User: The target is a Roadblock/LC7 domain-containing protein from Hymenobacter.

Target sequence: MSAATSQPEKVIQLIKAELPGLRVVAAIDVASGKCLASYCRPRAPAAEWVAEHHATTVRQQQLALQAWPGRPEQLTDMLIPMRRHLHLLRVARKGEWFVYLAVKADELSLALAREVLRMAMKRAGC

Starting minibinder: MKYKIEVITPDGVIISISNNASKKLLKEVIELIKSLDDPEIFIVKKDGSREKISLEEFEKLVDE

Predicted complex (target, then binder):
């Protein structure tokens, strides 16, 4: 990677290298829902739709956490295991953007998918 | 009967599991919960009410 590669682009490339079953990955601005970088396999949902949809989810979860007595105010990870796909997201350290990914449930364990996401973001400095 | 499981930790981890998850996947979630810091586990019923359950209760539900 060149020194000009952004953190979002670096994270996407690291995840692509580690996950052969990756269907979609997107780096998404929390406030705007803008897709900062993405990769989608053929026939996957458009990255922009995925970005807007999940940014809404993240903002709603952050509001719900703030409203819950005794709960932390910040979202770190959200894991949504489903019958055919694992959906994961992780919020960057400063809370301004997050990475969402989807993989097939029968190709990767939930714990491994989470660790790959965590390590990719750590290695990119976020 | 359909139910949803939510797992929440004080450091901001949320796991949201629908009733259509496989038993294999639910067992993977159980193992992940064991590694989390102070997790709370809830059954979310169709009417929106939430019932806190223990990990042991969740394990029993999965084995059924």
């Amino acid at each position: 990677m060149s020194a000009a590669t952004s953190q979002p682009e670096k994270v996407i490339q690291l995840i692509k290298a580690e996950l052969p079953g990756l269907r979609v990955v997107a780096a998404i601005d929390v406030a705007s829902g803008k897709c900062l970088a993405s990769y989608c396999r053929p026939r996957a949902p458009a990255a922009e739709w995925v970005a807007e949809h999940h940014a809404t989810t993240v903002r709603q979860q952050q509001l719900a956490l703030q409203a819950w007595p005794g709960r932390p105010e910040q979202l770190t990870d959200m894991l949504i295991p489903m019958r055919r796909h694992l959906h994961l997201l992780r919020v960057a350290r400063k809370g301004e953007w997050f990475v969402y990914l989807a993989v097939k449930a029968d190709e990767l364990s939930l714990a491994l998918a989470r660790e790959v996401l965590r390590m990719a973001m750590k290695r990119a400095g976020c | 009967m359909k139910y949803k499981i939510e797992v929440i930790t004080p450091d901001g981890v949320i796991i949201s599991i629908s009733n259509n998850a496989s038993k294999k996947l639910l067992k993977e979630v159980i193992e992940l919960i064991k590694s989390l810091d102070d997790p709370e586990i809830f059954i979310v019923k169709k009417d929106g009410s939430r019932e806190k359950i223990s990990l042991e209760e969740f394990e029993k539900l999965v084995d059924e």

Expert: All structures and outcomes here are computed, and none has been confirmed by experiment.

User: What do G12E, I14F and E28Q do to the binder? G12 and I14 pair with the target's T76, D77 and L79 backbone, I14 touches its L65 and L75, and E28 hydrogen-bonds to its L110 backbone.

Expert: Predicted affinity decreases sharply, and no reliable pose emerges. Larger side chains may crowd the paired strands, though no single mutation can be blamed.

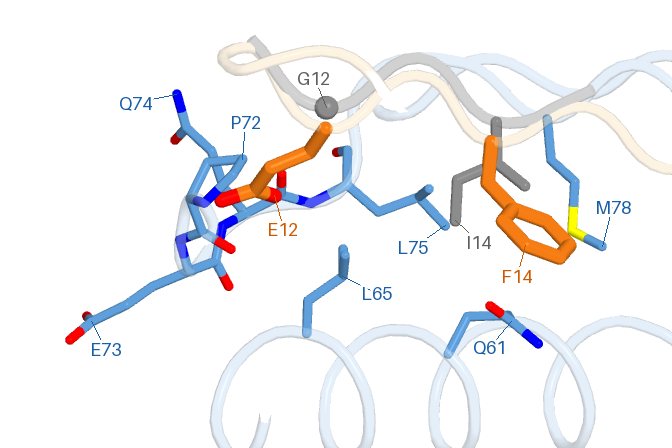
I14F and G12E overlaid on the parent's pose near L65 and L75, with old side chains gray, new ones orange and target residues blue. Throughout, dashed lines are the polar contacts of just the one model drawn; a bond that most other predictions lack is treated as absent in the text.

User: What about V13K, I17M and A21D? V13 rests on the target's D77, while I17 and A21 graze its P81.

Expert: These are predicted to weaken binding greatly. The binder's placement becomes uncertain, so any benefit from lysine near an acid goes unseen.

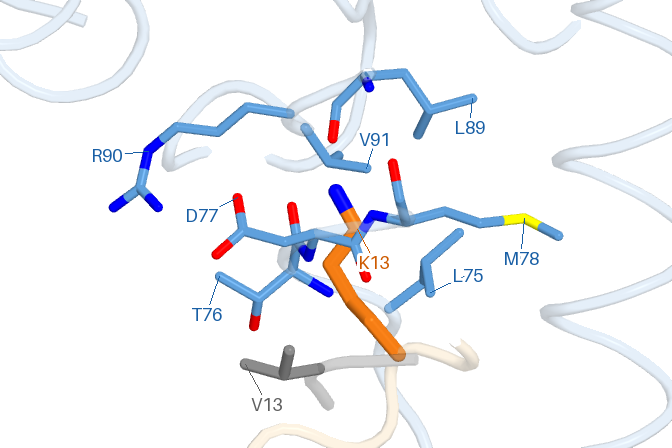
V13K overlaid on the parent's pose near T76 and D77.

User: And I8P, L25R and R50F? I8 contacts the target's R71, L25 its P81, M82 and L86, and R50 its W68.

Expert: Computed binding goes far down. R25 trades target M82 for A105, P8 and F50 touch W68, and binder E28 loses its hydrogen bond. Proline may disturb the first strand, and arginine may suit the nonpolar patch poorly.

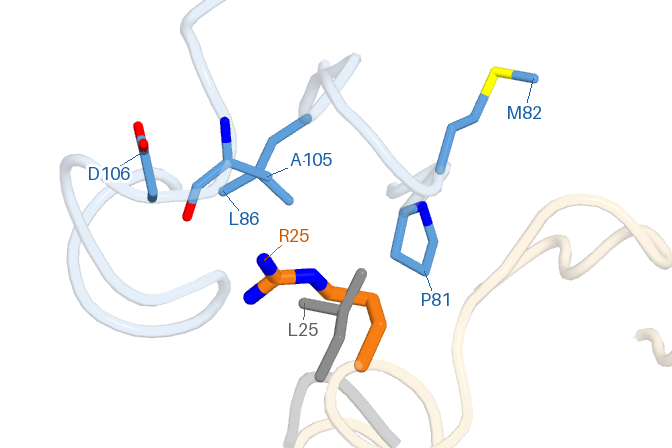
L25R beside target P81, L86 and A105.

User: Next come I14V, S16N and S18G. I14 lies against the target's L65 and L75, S16 pairs with its L79, and S18 brushes its P81.

Expert: This design comes out ahead in the prediction and becomes the parent. Strand pairing holds and V14 adds target Q61. G18 has no steady contact, but binder N20 now pairs with target R83, and A21 meets M82. Smaller side chains may let the strand and loop settle closer.

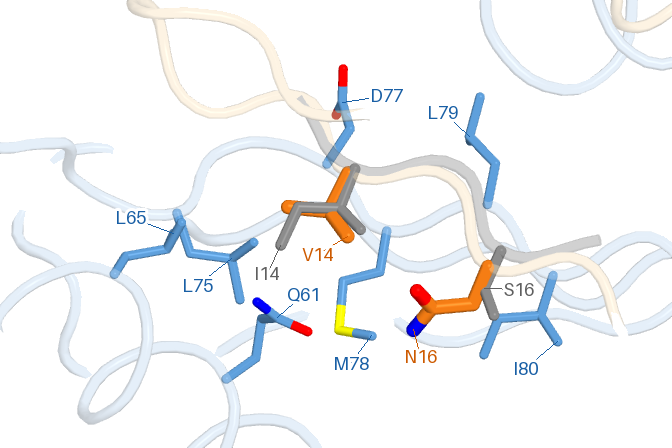
I14V and S16N near target Q61, L65 and L79.

User: How do E6P, P10Q and L32A fare? E6 grazes the target's Q61, P10 has no steady partner, and L32 sits on its L110.

Expert: They are predicted to diminish binding substantially. A32 only skims L110, and binder N20 loses its backbone bond. Alanine probably leaves a nonpolar gap, while proline could disrupt the first strand.

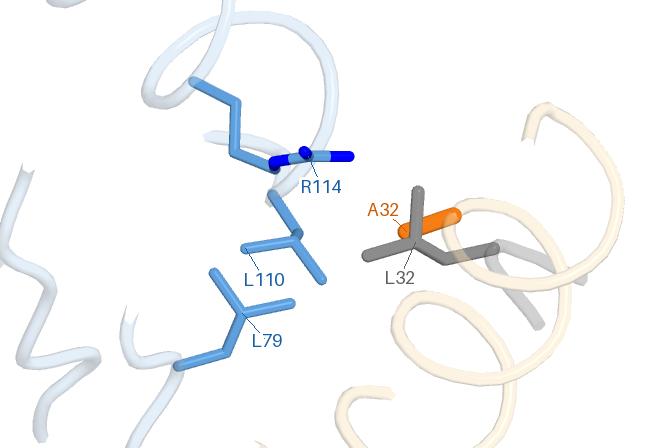
L32A facing target L79, L110 and R114.

User: What of E6L, T9R and P10Y? Of these, only E6 reaches the target, lightly, at Q61.

Expert: The design falls far behind in the prediction. Y10 finds target R71, but R9 lies near target R114, where like charges may repel. Binder I15 and L32 also lose contact with P81 and L110, respectively.

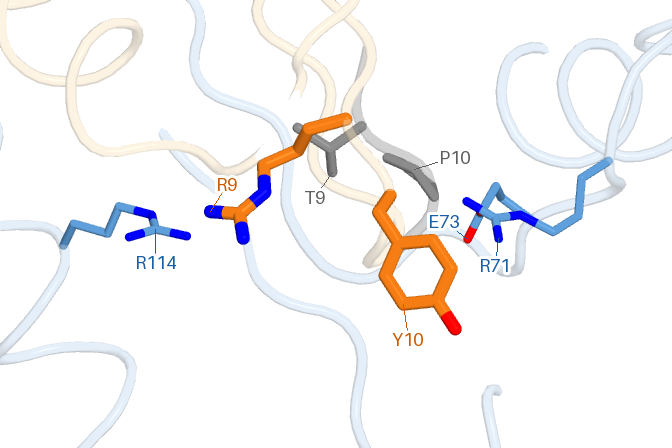
P10Y and T9R with target R71, E73 and R114.

User: Consider T9S, P10L and L25T. T9 and P10 lack steady contacts, and L25 covers the target's P81, L86 and A105.

Expert: Predicted affinity increases, so all three carry forward. L10 brushes target E73, T25 keeps only P81, and binder N20 settles against R83. Several other contacts disappear, leaving the gain without a clear explanation.

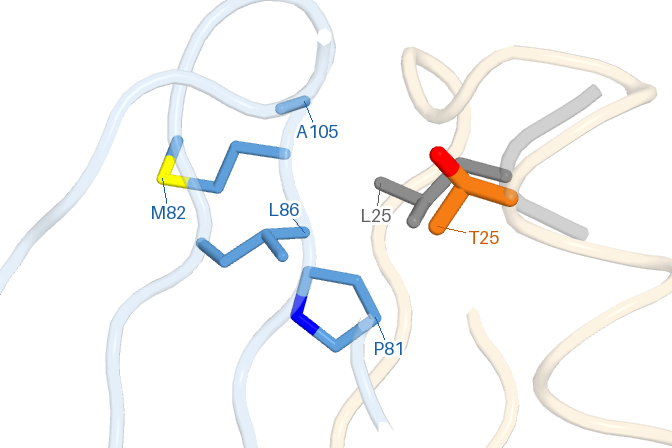
L25T near target P81 and L86.

User: What happens with L10N, D11A and K24F? L10 and K24 skim the target's E73 and A105, and D11 makes a backbone hydrogen bond to its T76.

Expert: Computed binding drops steeply, with no dependable pose. Aspartate often stabilizes tight turns, so losing it might unsettle the loop before the pairing strand.

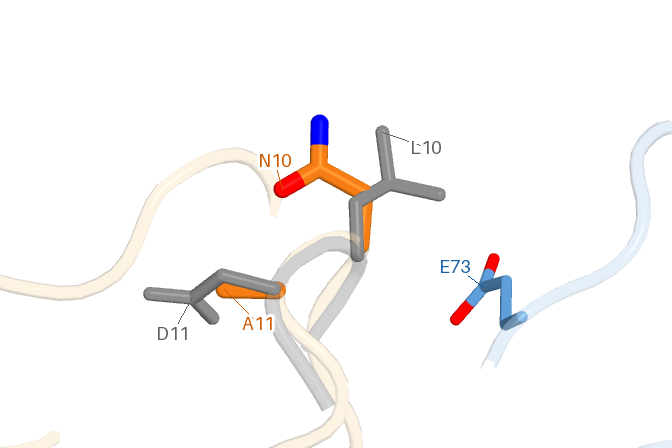
D11A and L10N near target E73.

User: And E6R, L10I and D11S? The originals meet the target at Q61, E73 and T76, respectively.

Expert: They are predicted to weaken binding markedly. S11 keeps the T76 bond and I10 shifts toward target P72, while binder I8 leaves W68. That bond alone seems insufficient, and the turn's shape may matter.

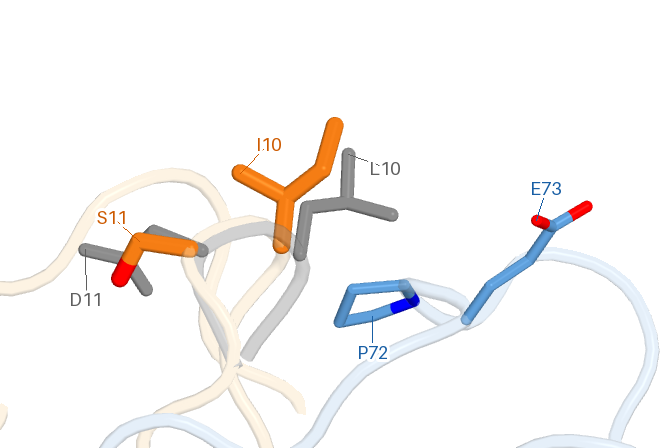
D11S and L10I near target P72 and E73.

User: How about V14W, V29S and R50I? V14 contacts the target's Q61, L65 and L75, V29 grazes its P81 and L110, and R50 leans on its W68.

Expert: Predicted affinity falls a long way. W14 stays paired but swaps target L75 for M78, I50 leaves W68, and binder E28 loses its hydrogen bond. Tryptophan may be too bulky here.

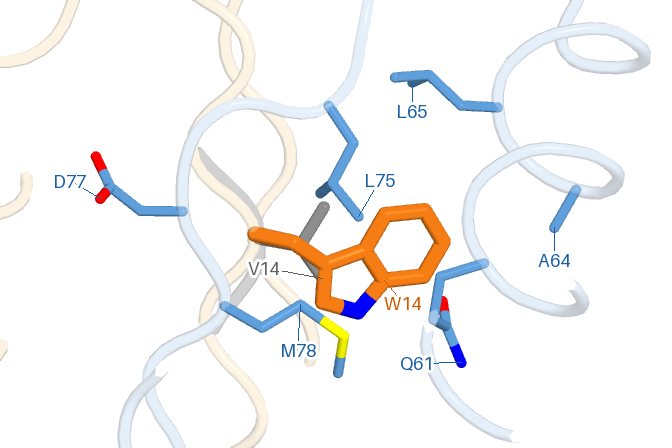
V14W among target Q61, L65, L75 and M78.

User: What do A21V, L32I and R50K do? A21 lightly touches the target's P81 to R83, L32 skims its L79 and L110, and R50 contacts its W68.

Expert: They are predicted to boost binding, making this the new parent. V21 nestles against target P81 and M82, and I32 against L79 and L110. K50 leaves W68, which binder E40 now contacts, and G18 pairs with the P81 backbone. The branched side chains probably fit these nonpolar surfaces more snugly.

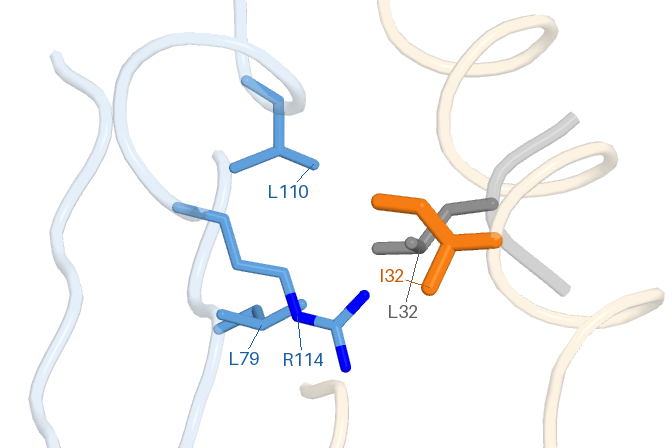
L32I beside target L79 and L110.

User: Then S9K, V13R and E40Y? S9 grazes the target's E73, V13 rests on its D77, and E40 hydrogen-bonds to its W68.

Expert: Computed binding goes down heavily, and the pose is unreliable. As with V13K, a long positive side chain may not fit at 13, though neither mutation appears alone.

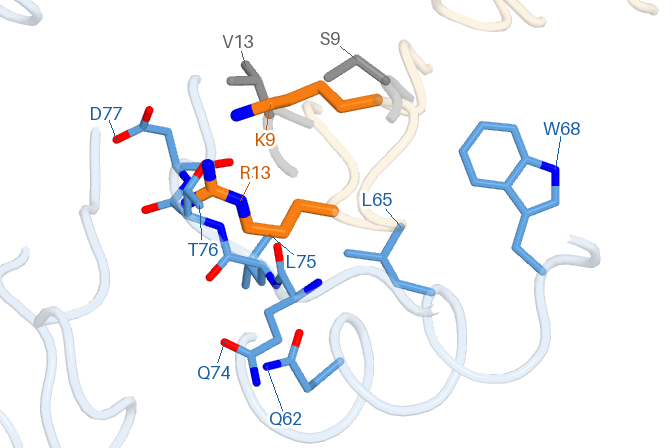
V13R and S9K overlaid on the parent's pose near T76 and D77.

User: What about D11E, I15F and E40G? D11 bonds to the target's T76, I15 touches its L79, and E40 its W68.

Expert: This design comes out behind in the prediction. E11 and F15 keep their partners, but G40 loses W68 and binder I32 leaves L79. Those losses plausibly contribute.

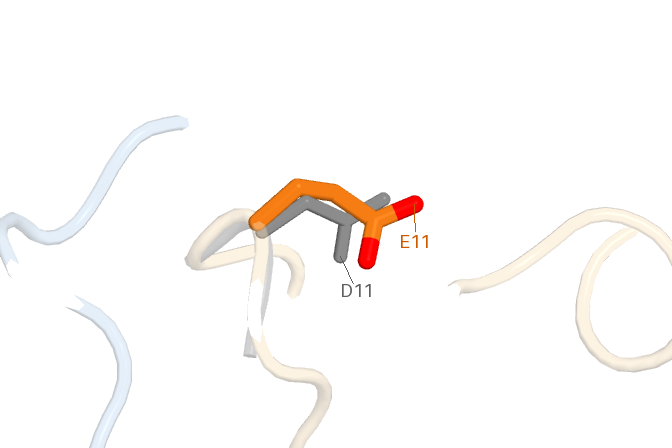
D11E, with no target residue close enough to draw.

User: And G12H, V14L and V21W? G12 and V14 pair with the target's strand, and V21 sits on its P81 and M82.

Expert: Predicted affinity decreases greatly, and no trustworthy pose remains. All three add bulk at close contacts, which suggests crowding.

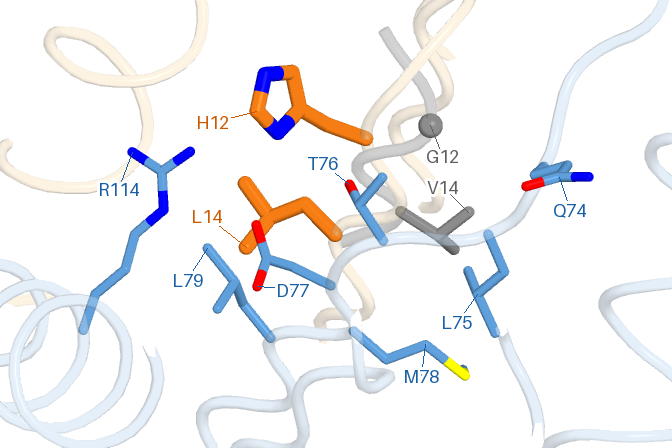
V14L and G12H overlaid on the parent's pose along L75 to L79.

User: How do N19F, T25S and E28R do? N19 brushes the target's R83, T25 touches its P81, and E28 hydrogen-bonds to its L110 and A111 backbone.

Expert: They are predicted to diminish binding severely, leaving the placement uncertain. Glutamate can accept hydrogen bonds from exposed amides at the start of a target helix, a role arginine probably cannot fill.

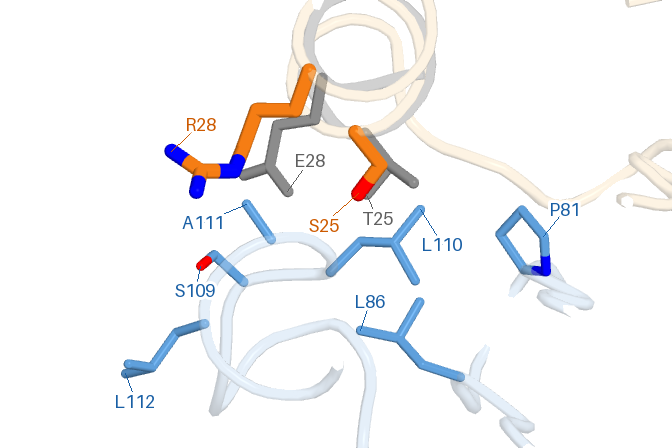
E28R and T25S overlaid on the parent's pose near P81, L110 and A111.

User: What of N16M, G18A and K24E? N16 pairs with the target's L79 and touches its I80, G18 pairs with its P81, and K24 grazes its S109.

Expert: Computed binding is essentially unchanged, so the parent stays. Both backbone pairings survive, M16 adds target M78, and A18 adds M82. Binder D38 and E40 form salt bridges with R71, while L10 leaves E73. The extra contacts bring no clear gain.

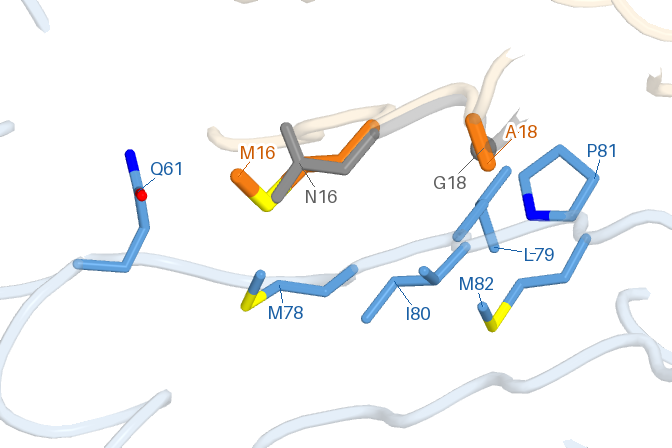
N16M and G18A near target M78, I80 and M82.

User: Which design is best overall, and what does this target want?

Expert: The best carries T9S, P10L, I14V, S16N, S18G, A21V, L25T, L32I and R50K, and is predicted to bind far more strongly than the start.

Its sequence: MKYKIEVISLDGVVINIGNNVSKKTLKEVIEIIKSLDDPEIFIVKKDGSKEKISLEEFEKLVDE

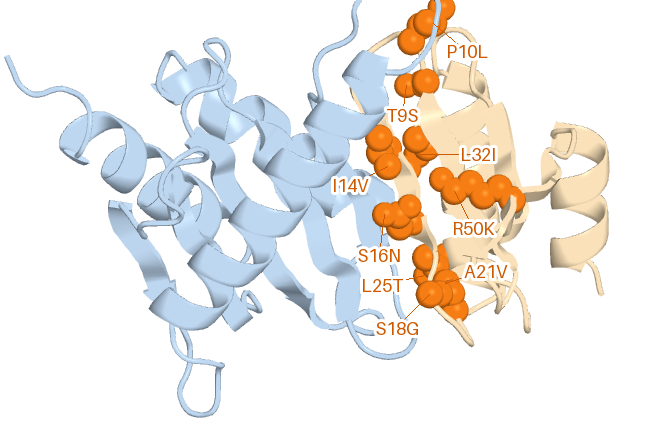
The final complex, with the target pale blue, the binder pale orange and mutated side chains as orange spheres.

The predictions favor backbone pairing from binder positions 12, 14, 16 and 18 to the target's T76 to P81 stretch, with glycine at 12 and compact valines at 13 and 14. They favor moderately sized branched residues at 21 and 25 against target P81, and at 32 against L79 and L110. Acids suit 11 in the turn, 28 at the target's L110 and A111 backbone, and 40 beside its W68.

Designs with added bulk at 12 or 14, positive residues at 9 or 13, new prolines in the first strand, or replacements for D11 or E28 all fare worse in the predictions. Because the mutations come in groups, each single-position preference remains an inference.